# Nanobody variants against the ribosomal silencing factor RsfS

Target, RsfS from Aquificota: MATIEKLKTALQAASDKKAEEPVILDLRKLSALADFFLIISSSSDIHGRTIADEITKRLKEKGTIPLSVEGYDLGNWILIDYGDIIIHIFRPETRELYGLENLWIDAPRIEPVELLK

Starting nanobody: QWQLVESGGGLVQAGGSLRLSCTASGFLSDVVYVGWYRQTAGNEREWVALIFGPDITLYADSVKGRFTISRDNAKNTVYLQMNSLKPEDTAVYYCTARPIGETSPSGLYWGQGTPVTVSS

Predicted complex (target, then binder):
């Protein structure tokens, strides 16, 4: 499955489950960790798990399973590793504390509305 | 300003094991991530294993199942246990950390590197 198609599917799944404040970082020129980060907020630990479940479900229906899912049980920071994309689902206070999206301030951002067209 | 000091590199036969250590001057409980990159001759640094936040671990596909990252916060040390080593694991291994609250591009800290050579 193409990287951009994975990203679109994950973003649509998150949006349908009312994930908040999506940020997409293009890391292809900055880090070998992943090509893209998708960073989103949840309103509760249960909401975060719901978003994670929908993302993994829709990607599995398209033949793609994650390499790992970390932090699911606690739910304040869930990390879904697909290799080329890494999805971070945060409670807002955890997102602010770690400031992950500010670590690569030079990374291009993909506007979520542009990706969902 | 953080300092990171790696140790434990060396020469090892293929199939062997090695444990790398990295000691930090700051508290490793206070990082966005900490872990290991490596660099082979003529190539850019590539990630190997990272701990995000308190205990979220990620491994590169090439090392998954063979390498284990761990952290001892009391000793301010992160470890990389490398088992079933292959000649392709030959590289200089770098410890890296990103402390919480660092906003500058230079807020990513690196150690000096520890060389690992895996002979066939």
């Amino acid at each position: 499955m193409a990287t951009i198609e994975k990203l679109k599917t994950a973003l649509q799944a998150a949006s349908d489950k009312k994930a908040e404040e999506p940020v997409i970082l293009d890391l292809r020129k900055l880090s070998a960790l992943a090509d893209f980060f998708l960073i989103i907020s949840s309103s509760s630990d249960i909401h975060g798990r719901t978003i994670a479940d929908e993302i993994t479900k829709r990607l599995k229906e398209k033949g793609t399973i994650p390499l790992s899912v970390e932090g699911y049980d606690l739910g304040n920071w869930i990390l879904i590793d697909y290799g080329d994309i890494i999805i971070h689902i945060f409670r807002p206070e955890t997102r602010e504390l770690y400031g992950l999206e500010n670590l690569w301030i030079d990374a291009p951002r993909i506007e979520p509305v542009e990706l969902l067209k | 300003q953080w300092q990171l000091v790696e140790s434990g590199g060396g020469l090892v036969q293929a199939g062997g094991s090695l444990r790398l250590s990295c000691t930090a001057s700051g508290f490793l409980s206070d990082v966005v991530y900490v872990g290991w990159y490596r660099q082979t001759a003529g190539n850019e640094r590539e990630w190997v294993a990272l701990i995000f936040g308190p205990d979220i671990t990620l491994y590169a596909d090439s090392v998954k199942g063979r390498f284990t990252i761990s952290r001892d916060n009391a000793k301010n040390t992160v470890y990389l246990q490398m088992n079933s080593l292959k000649p392709e694991d030959t590289a200089v291994y770098y410890c890296t950390a990103r402390p919480i609250g660092e906003t500058s591009p230079s807020g990513l800290y690196w150690g000096q590197g520890t060389p690992v050579t895996v002979s066939s």

The site on RsfS spanned strand residues, including Glu70, Trp77, Leu79 and Asp81, helical residues from Leu97 to Leu103, and loops carrying Ala32, Leu33 and Trp104. It was largely hydrophobic, with acidic groups on the strands.

All structures and binding effects described here were computed, and none was measured. Each design was made from and compared with the template, the best design up to that point. Residues are numbered sequentially along each chain, without an antibody scheme, and below they belong to the nanobody unless assigned to the target.

## 1. Gly53→Trp

Gly53 in CDR2 only grazed target Trp77 and Tyr98. With tryptophan there, predicted affinity fell sharply. No reliable binding pose emerged, probably because the indole ring had too little room beside those aromatics.

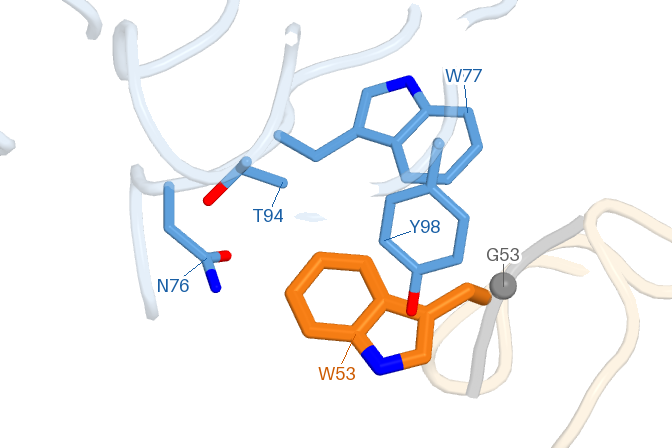
Gly53→Trp laid onto the template's pose, with the old residue in gray, the new in orange and target Asn76, Trp77, Thr94 and Tyr98 in blue. Each close-up shows one of several predicted models, with close polar atoms joined by dashes; the description keeps to bonds found in a majority of the models.

## 2. Leu50→Ile

Leu50 in CDR2 rested against target Leu33. Its isomer left predicted binding about the same. Isoleucine kept that contact, while Trp47 lost its hold on target Ala32 and Arg98 gained a hydrogen bond to the backbone of target Leu103, changes that may have offset each other.

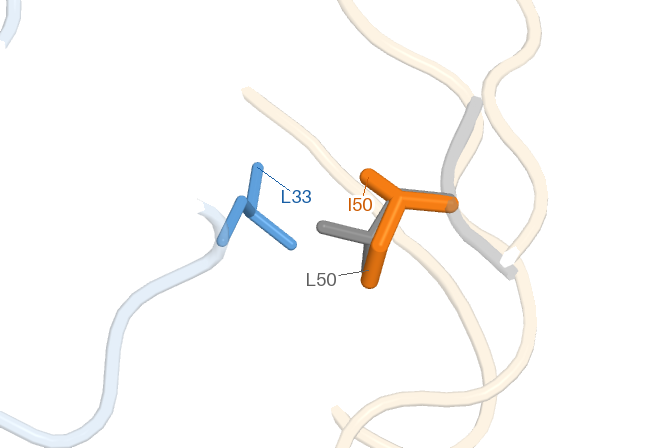
Leu50→Ile beside target Leu33.

## 3. Thr57→Met

Thr57 in CDR2 made marginal contact with target Glu70. Predicted affinity held steady with methionine. The new side chain was equally peripheral, which may explain the tolerance, although Trp47 lost contact with target Ala32 and Leu58 with target Asp81.

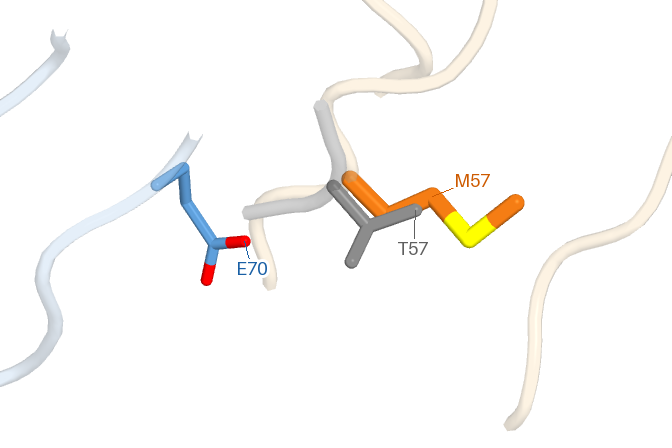
Thr57→Met near target Glu70.

## 4. Val32→Phe

Val32 in CDR1 sat against target Tyr98 and Leu103. Phenylalanine was predicted to impair binding severely. The nanobody could not be placed with confidence, suggesting that a space suited to valine could not take a ring.

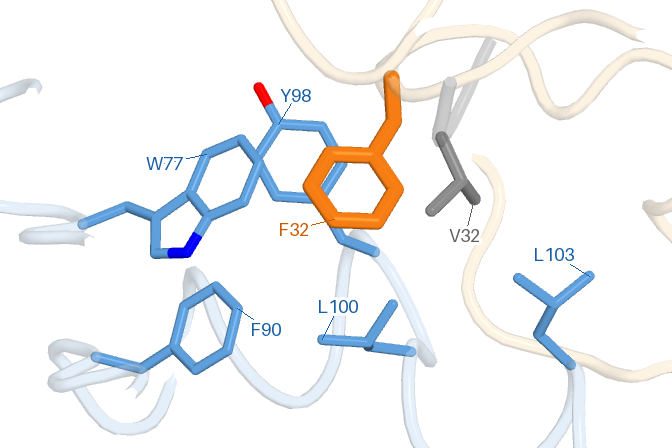
Val32→Phe among target Trp77, Phe90, Tyr98, Leu100 and Leu103.

## 5. Tyr33→Ser

Tyr33 in CDR1 lay against target Leu103 and Trp104. Serine brought a large fall in predicted affinity. The pose became uncertain, plausibly because a small polar group could not cover these hydrophobic residues as the ring had.

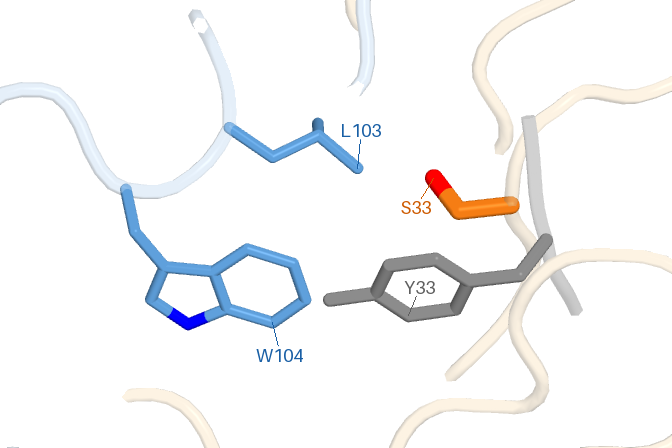
Tyr33→Ser with target Leu103 and Trp104.

## 6. Phe52→Ile

Phe52 in CDR2 contacted target Leu33, Trp77 and Leu100. Predicted affinity dropped steeply with isoleucine, and no dependable complex was obtained. Hydrophobicity alone seemed insufficient, and the reach and flat face of the ring probably mattered.

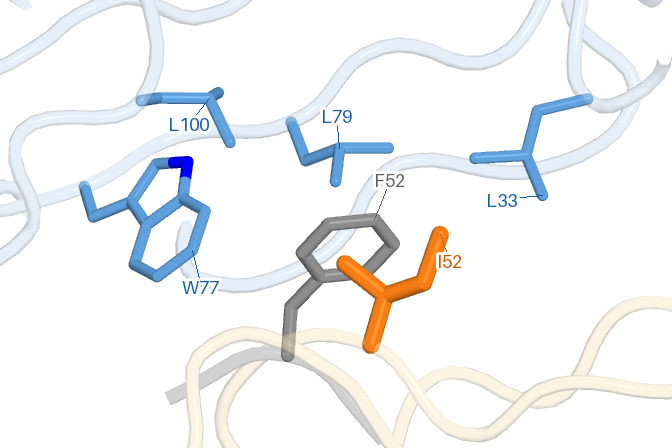
Phe52→Ile with target Leu33, Trp77, Leu79 and Leu100.

## 7. Ile56→Val

Ile56 in CDR2 nestled against target Glu70, Trp77 and Leu79. Removing one carbon was predicted to impair binding greatly. No trustworthy pose remained to show why, but valine may have been too short to fill this patch.

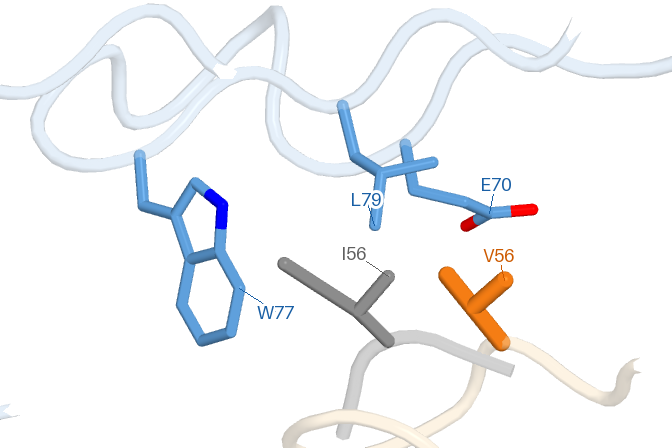
Ile56→Val with target Glu70, Trp77 and Leu79.

## 8. Glu102→Val/Leu108→Glu

In CDR3, Glu102 brushed target Leu103, and Leu108 had no lasting contact with the target. Predicted affinity rose, and this design became the template. Neither new residue touched the target consistently, so the contacts did not explain the gain, and neither mutation could be credited alone.

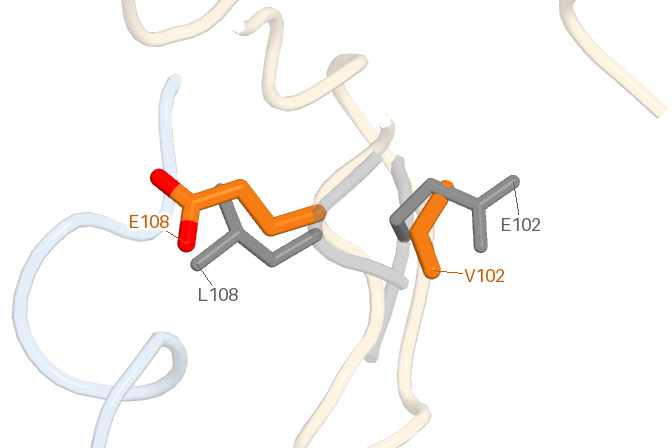
Glu102→Val/Leu108→Glu, with no target residue near enough to draw.

## 9. Leu58→Arg/Pro105→Leu

Leu58 in CDR2 leaned on target Leu79 and Asp81, while Pro105 in CDR3 skimmed target Ile105 and Asp106. Together the mutations were predicted to impair binding. Arg58 nevertheless formed a salt bridge with target Asp81, touched target Leu33 and hydrogen-bonded to its backbone, whereas Leu105 made no stable contact. The cost of burying a charge may have outweighed the new bonds, or losing proline may have loosened CDR3.

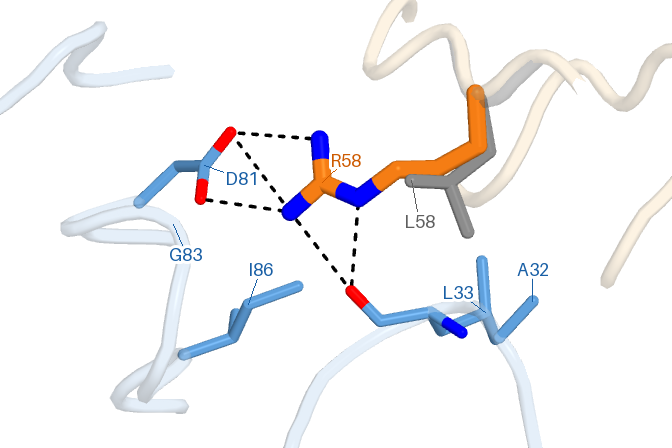
Leu58→Arg, with the template laid onto the new pose, near target Ala32, Leu33, Asp81, Gly83 and Ile86.

## 10. Tyr33→Arg/Ile56→Met

In this template, Tyr33 touched target Leu103, and Ile56 touched target Glu70, Trp77 and Leu79. Predicted affinity fell a long way, and the binding mode was unresolved. A charge beside a hydrophobic surface or a more flexible chain at position 56 could each have contributed.

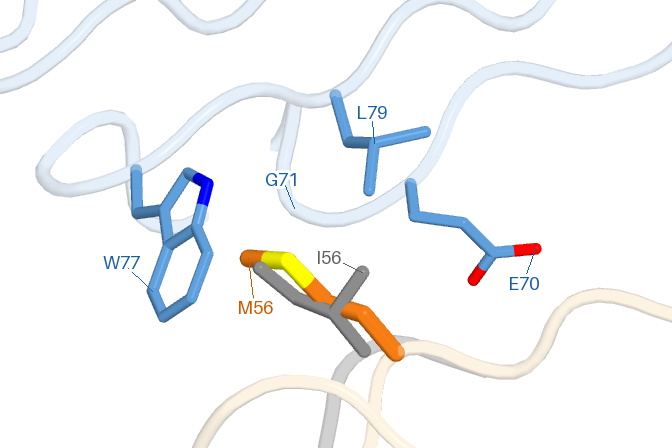
Ile56→Met with target Glu70, Gly71, Trp77 and Leu79.

## 11. Pro54→Ile

Pro54 in CDR2 pressed against target Tyr98. Isoleucine was predicted to improve binding and was carried forward. It made only faint contact with that tyrosine, so direct packing did not account for the rise. Removing proline's backbone constraint may have let CDR2 settle better.

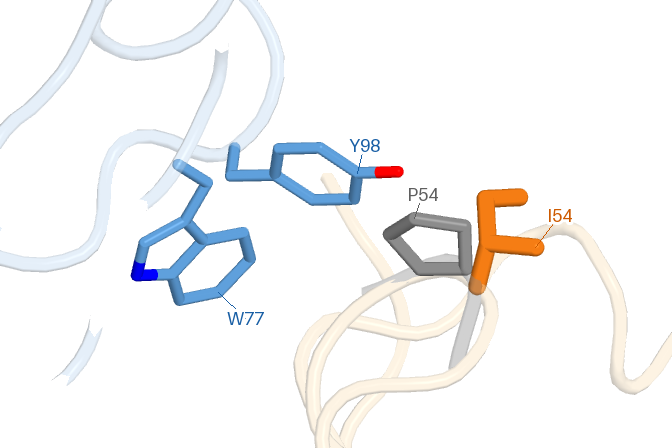
Pro54→Ile near target Trp77 and Tyr98.

## 12. Thr57→Asn

Thr57 now formed a hydrogen bond with target Glu70. Asparagine made little difference to predicted affinity and was not kept. It scarcely reached the glutamate, which suggested that the bond contributed little.

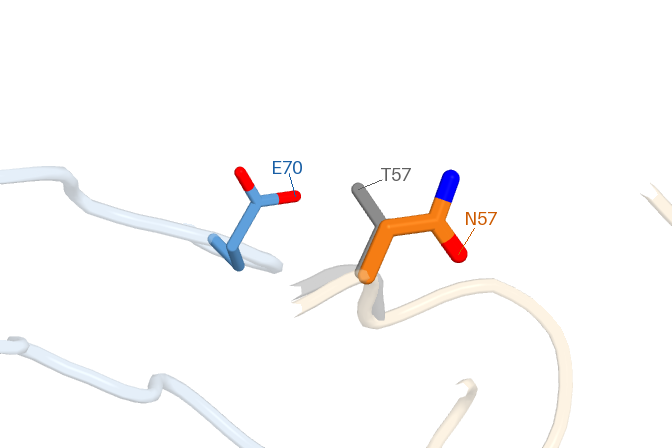
Thr57→Asn beside target Glu70.

## 13. Ile56→Leu/Ile100→Trp

Ile56 lay on target Glu70, Trp77 and Leu79, and Ile100 in CDR3 on target Tyr98. Predicted binding was essentially unchanged, so the template stayed. Leu56 kept the same partners, Trp100 added target Leu97, and the Thr57 backbone gained a hydrogen bond to target Glu70. Both mutations could have been neutral, or their effects could have cancelled.

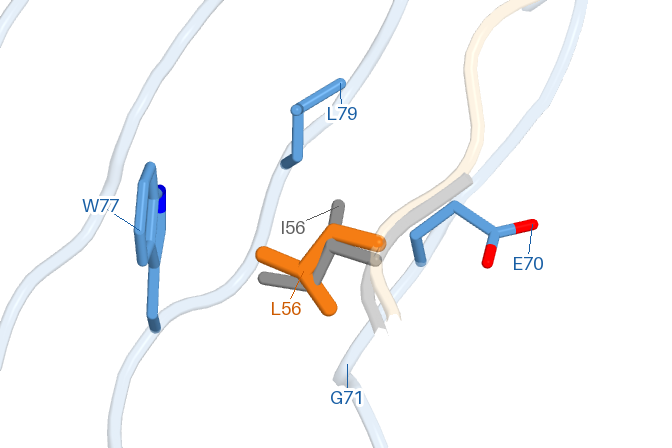
Ile56→Leu with target Glu70, Gly71, Trp77 and Leu79.

## 14. Leu50→Phe/Thr57→Pro

Leu50 contacted target Leu33, and Thr57 hydrogen-bonded to target Glu70. With both replaced, predicted affinity fell. Phe50 still met the leucine, while Pro57 touched the glutamate without a hydrogen bond. Crowding by the ring or backbone strain from proline may have been responsible.

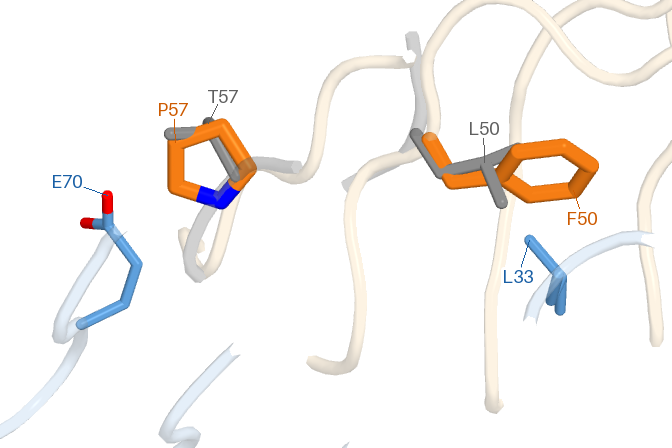
Leu50→Phe/Thr57→Pro with target Leu33 and Glu70.

## 15. Leu58→Phe

Leu58 rested on target Asp81 in this template. The mutation was predicted to impair binding heavily, leaving no convincing pose. A broad, rigid ring probably fitted poorly against the target's strands.

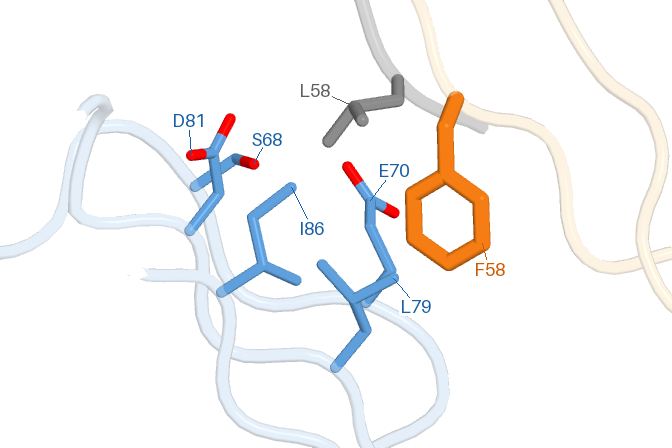
Leu58→Phe with target Ser68, Glu70, Leu79, Asp81 and Ile86.

## 16. Val31→Met/Tyr33→Val

In CDR1, Val31 lightly touched target Tyr98, and Tyr33 lay against target Leu103. The pair lowered predicted affinity. Met31 stayed marginal and Val33 had no consistent partner, while Phe52 gained contact with target Leu33 and Trp47 lost its packing against target Ala32. Loss of the tyrosine ring was a likely cause, in line with design 5, though it was not isolated here.

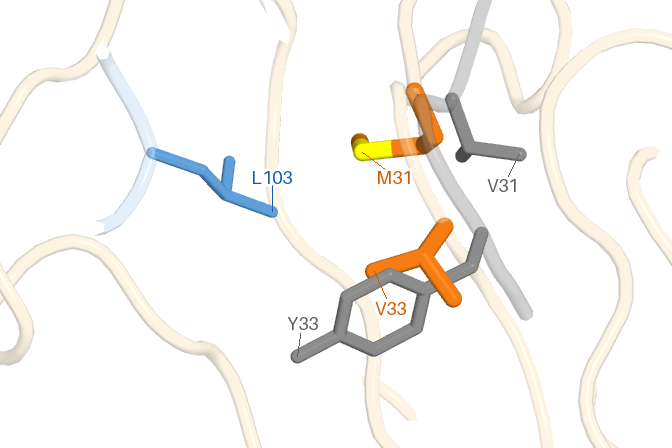
Val31→Met/Tyr33→Val with target Leu103.

## 17. Ile56→Leu

Ile56, still against target Glu70, Trp77 and Leu79, was this time changed to leucine alone. Predicted affinity rose, and the design became the template. Leu56 retained those partners, Tyr33 regained target Trp104, and the Thr57 backbone hydrogen-bonded to target Glu70. Leucine preserved the volume that valine lacked, and its different branching may have seated CDR2 better. By inference, Trp100 had offset this benefit in design 13.

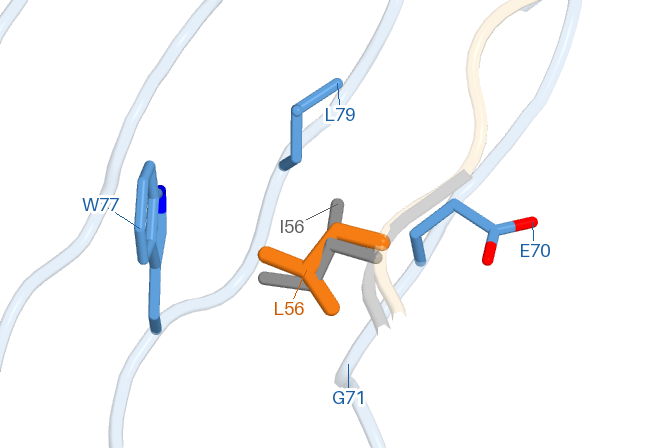
Ile56→Leu beside target Glu70, Gly71, Trp77 and Leu79.

## 18. Arg98→Val

Arg98 in CDR3 lay alongside target Leu103. Valine was predicted to improve binding and joined the template. It kept that contact, and Ile100 now also reached target Leu97. A compact, uncharged side chain probably suited this hydrophobic stretch better than a long, charged one.

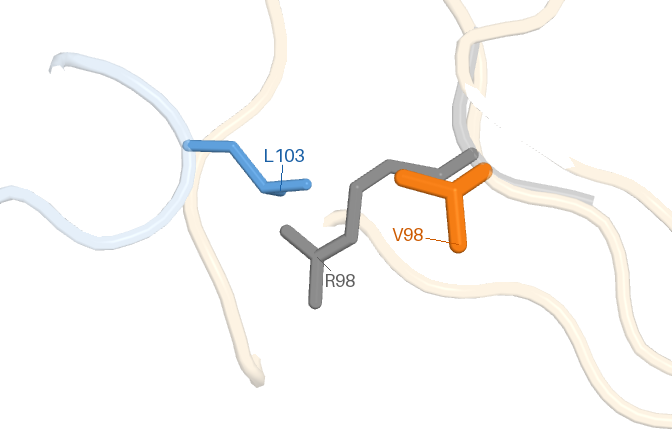
Arg98→Val next to target Leu103.

## 19. Ile100→Asn

Ile100 covered target Leu97 and Tyr98. Predicted affinity fell sharply with asparagine. Asn100 only grazed target Leu97, Trp47 lost its packing and hydrogen bond with target Ala32, and Thr103 lost target Asn102. The polar amide apparently could not replace a hydrophobic anchor that helped to position the wider interface.

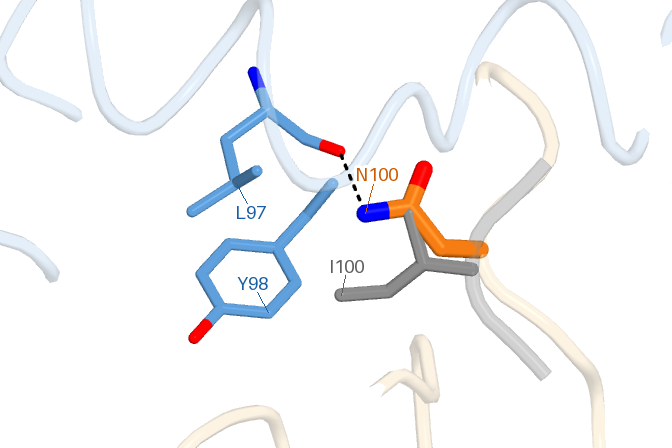
Ile100→Asn with target Leu97 and Tyr98.

## What RsfS wants from a binder

Design 18 was the best overall, with predicted affinity far above that of the starting nanobody. It carried Pro54→Ile/Ile56→Leu/Arg98→Val/Glu102→Val/Leu108→Glu.

Final nanobody: QWQLVESGGGLVQAGGSLRLSCTASGFLSDVVYVGWYRQTAGNEREWVALIFGIDLTLYADSVKGRFTISRDNAKNTVYLQMNSLKPEDTAVYYCTAVPIGVTSPSGEYWGQGTPVTVSS

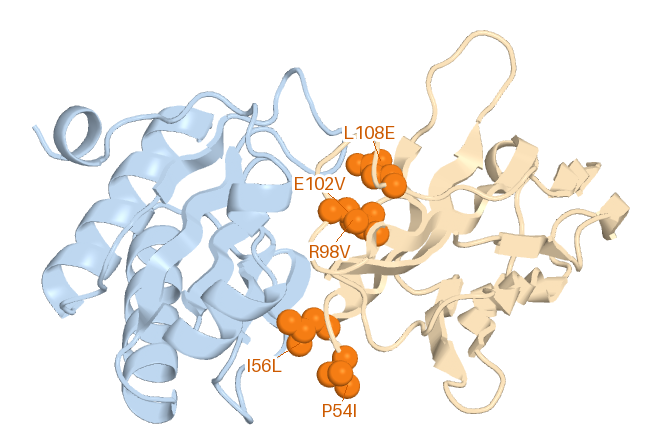
The final complex, with RsfS in pale blue, the nanobody in pale orange and the side chains that differ from the start as orange spheres.

The predictions favored a closely fitted hydrophobic face. They preferred aromatic rings at Tyr33, against target Leu33 and Trp104, and at Phe52, against target Trp77 and Leu79. Leucine was the best residue tried at position 56, on target Glu70, Trp77 and Leu79. Aliphatic side chains also suited the helical part of the site, with Val32 and Val98 on target Leu103 and Ile100 on target Leu97 and Tyr98.

Around this core, Trp47 and Leu50 covered target Leu33, and Leu58 met target Asp81. Hydrogen bonds linked Trp47, Lys64 and Ser104 to the target backbone at Ala32, Leu67 and Leu103, respectively. Thr57 bonded to target Glu70, although earlier templates tolerated methionine or asparagine there. Ile54 and the Val102/Glu108 pair were favored despite little direct contact.

The predictions argued against bulky rings at positions 32, 53 and 58, losing the rings at 33 and 52, shortening position 56, and placing a small polar residue at 100.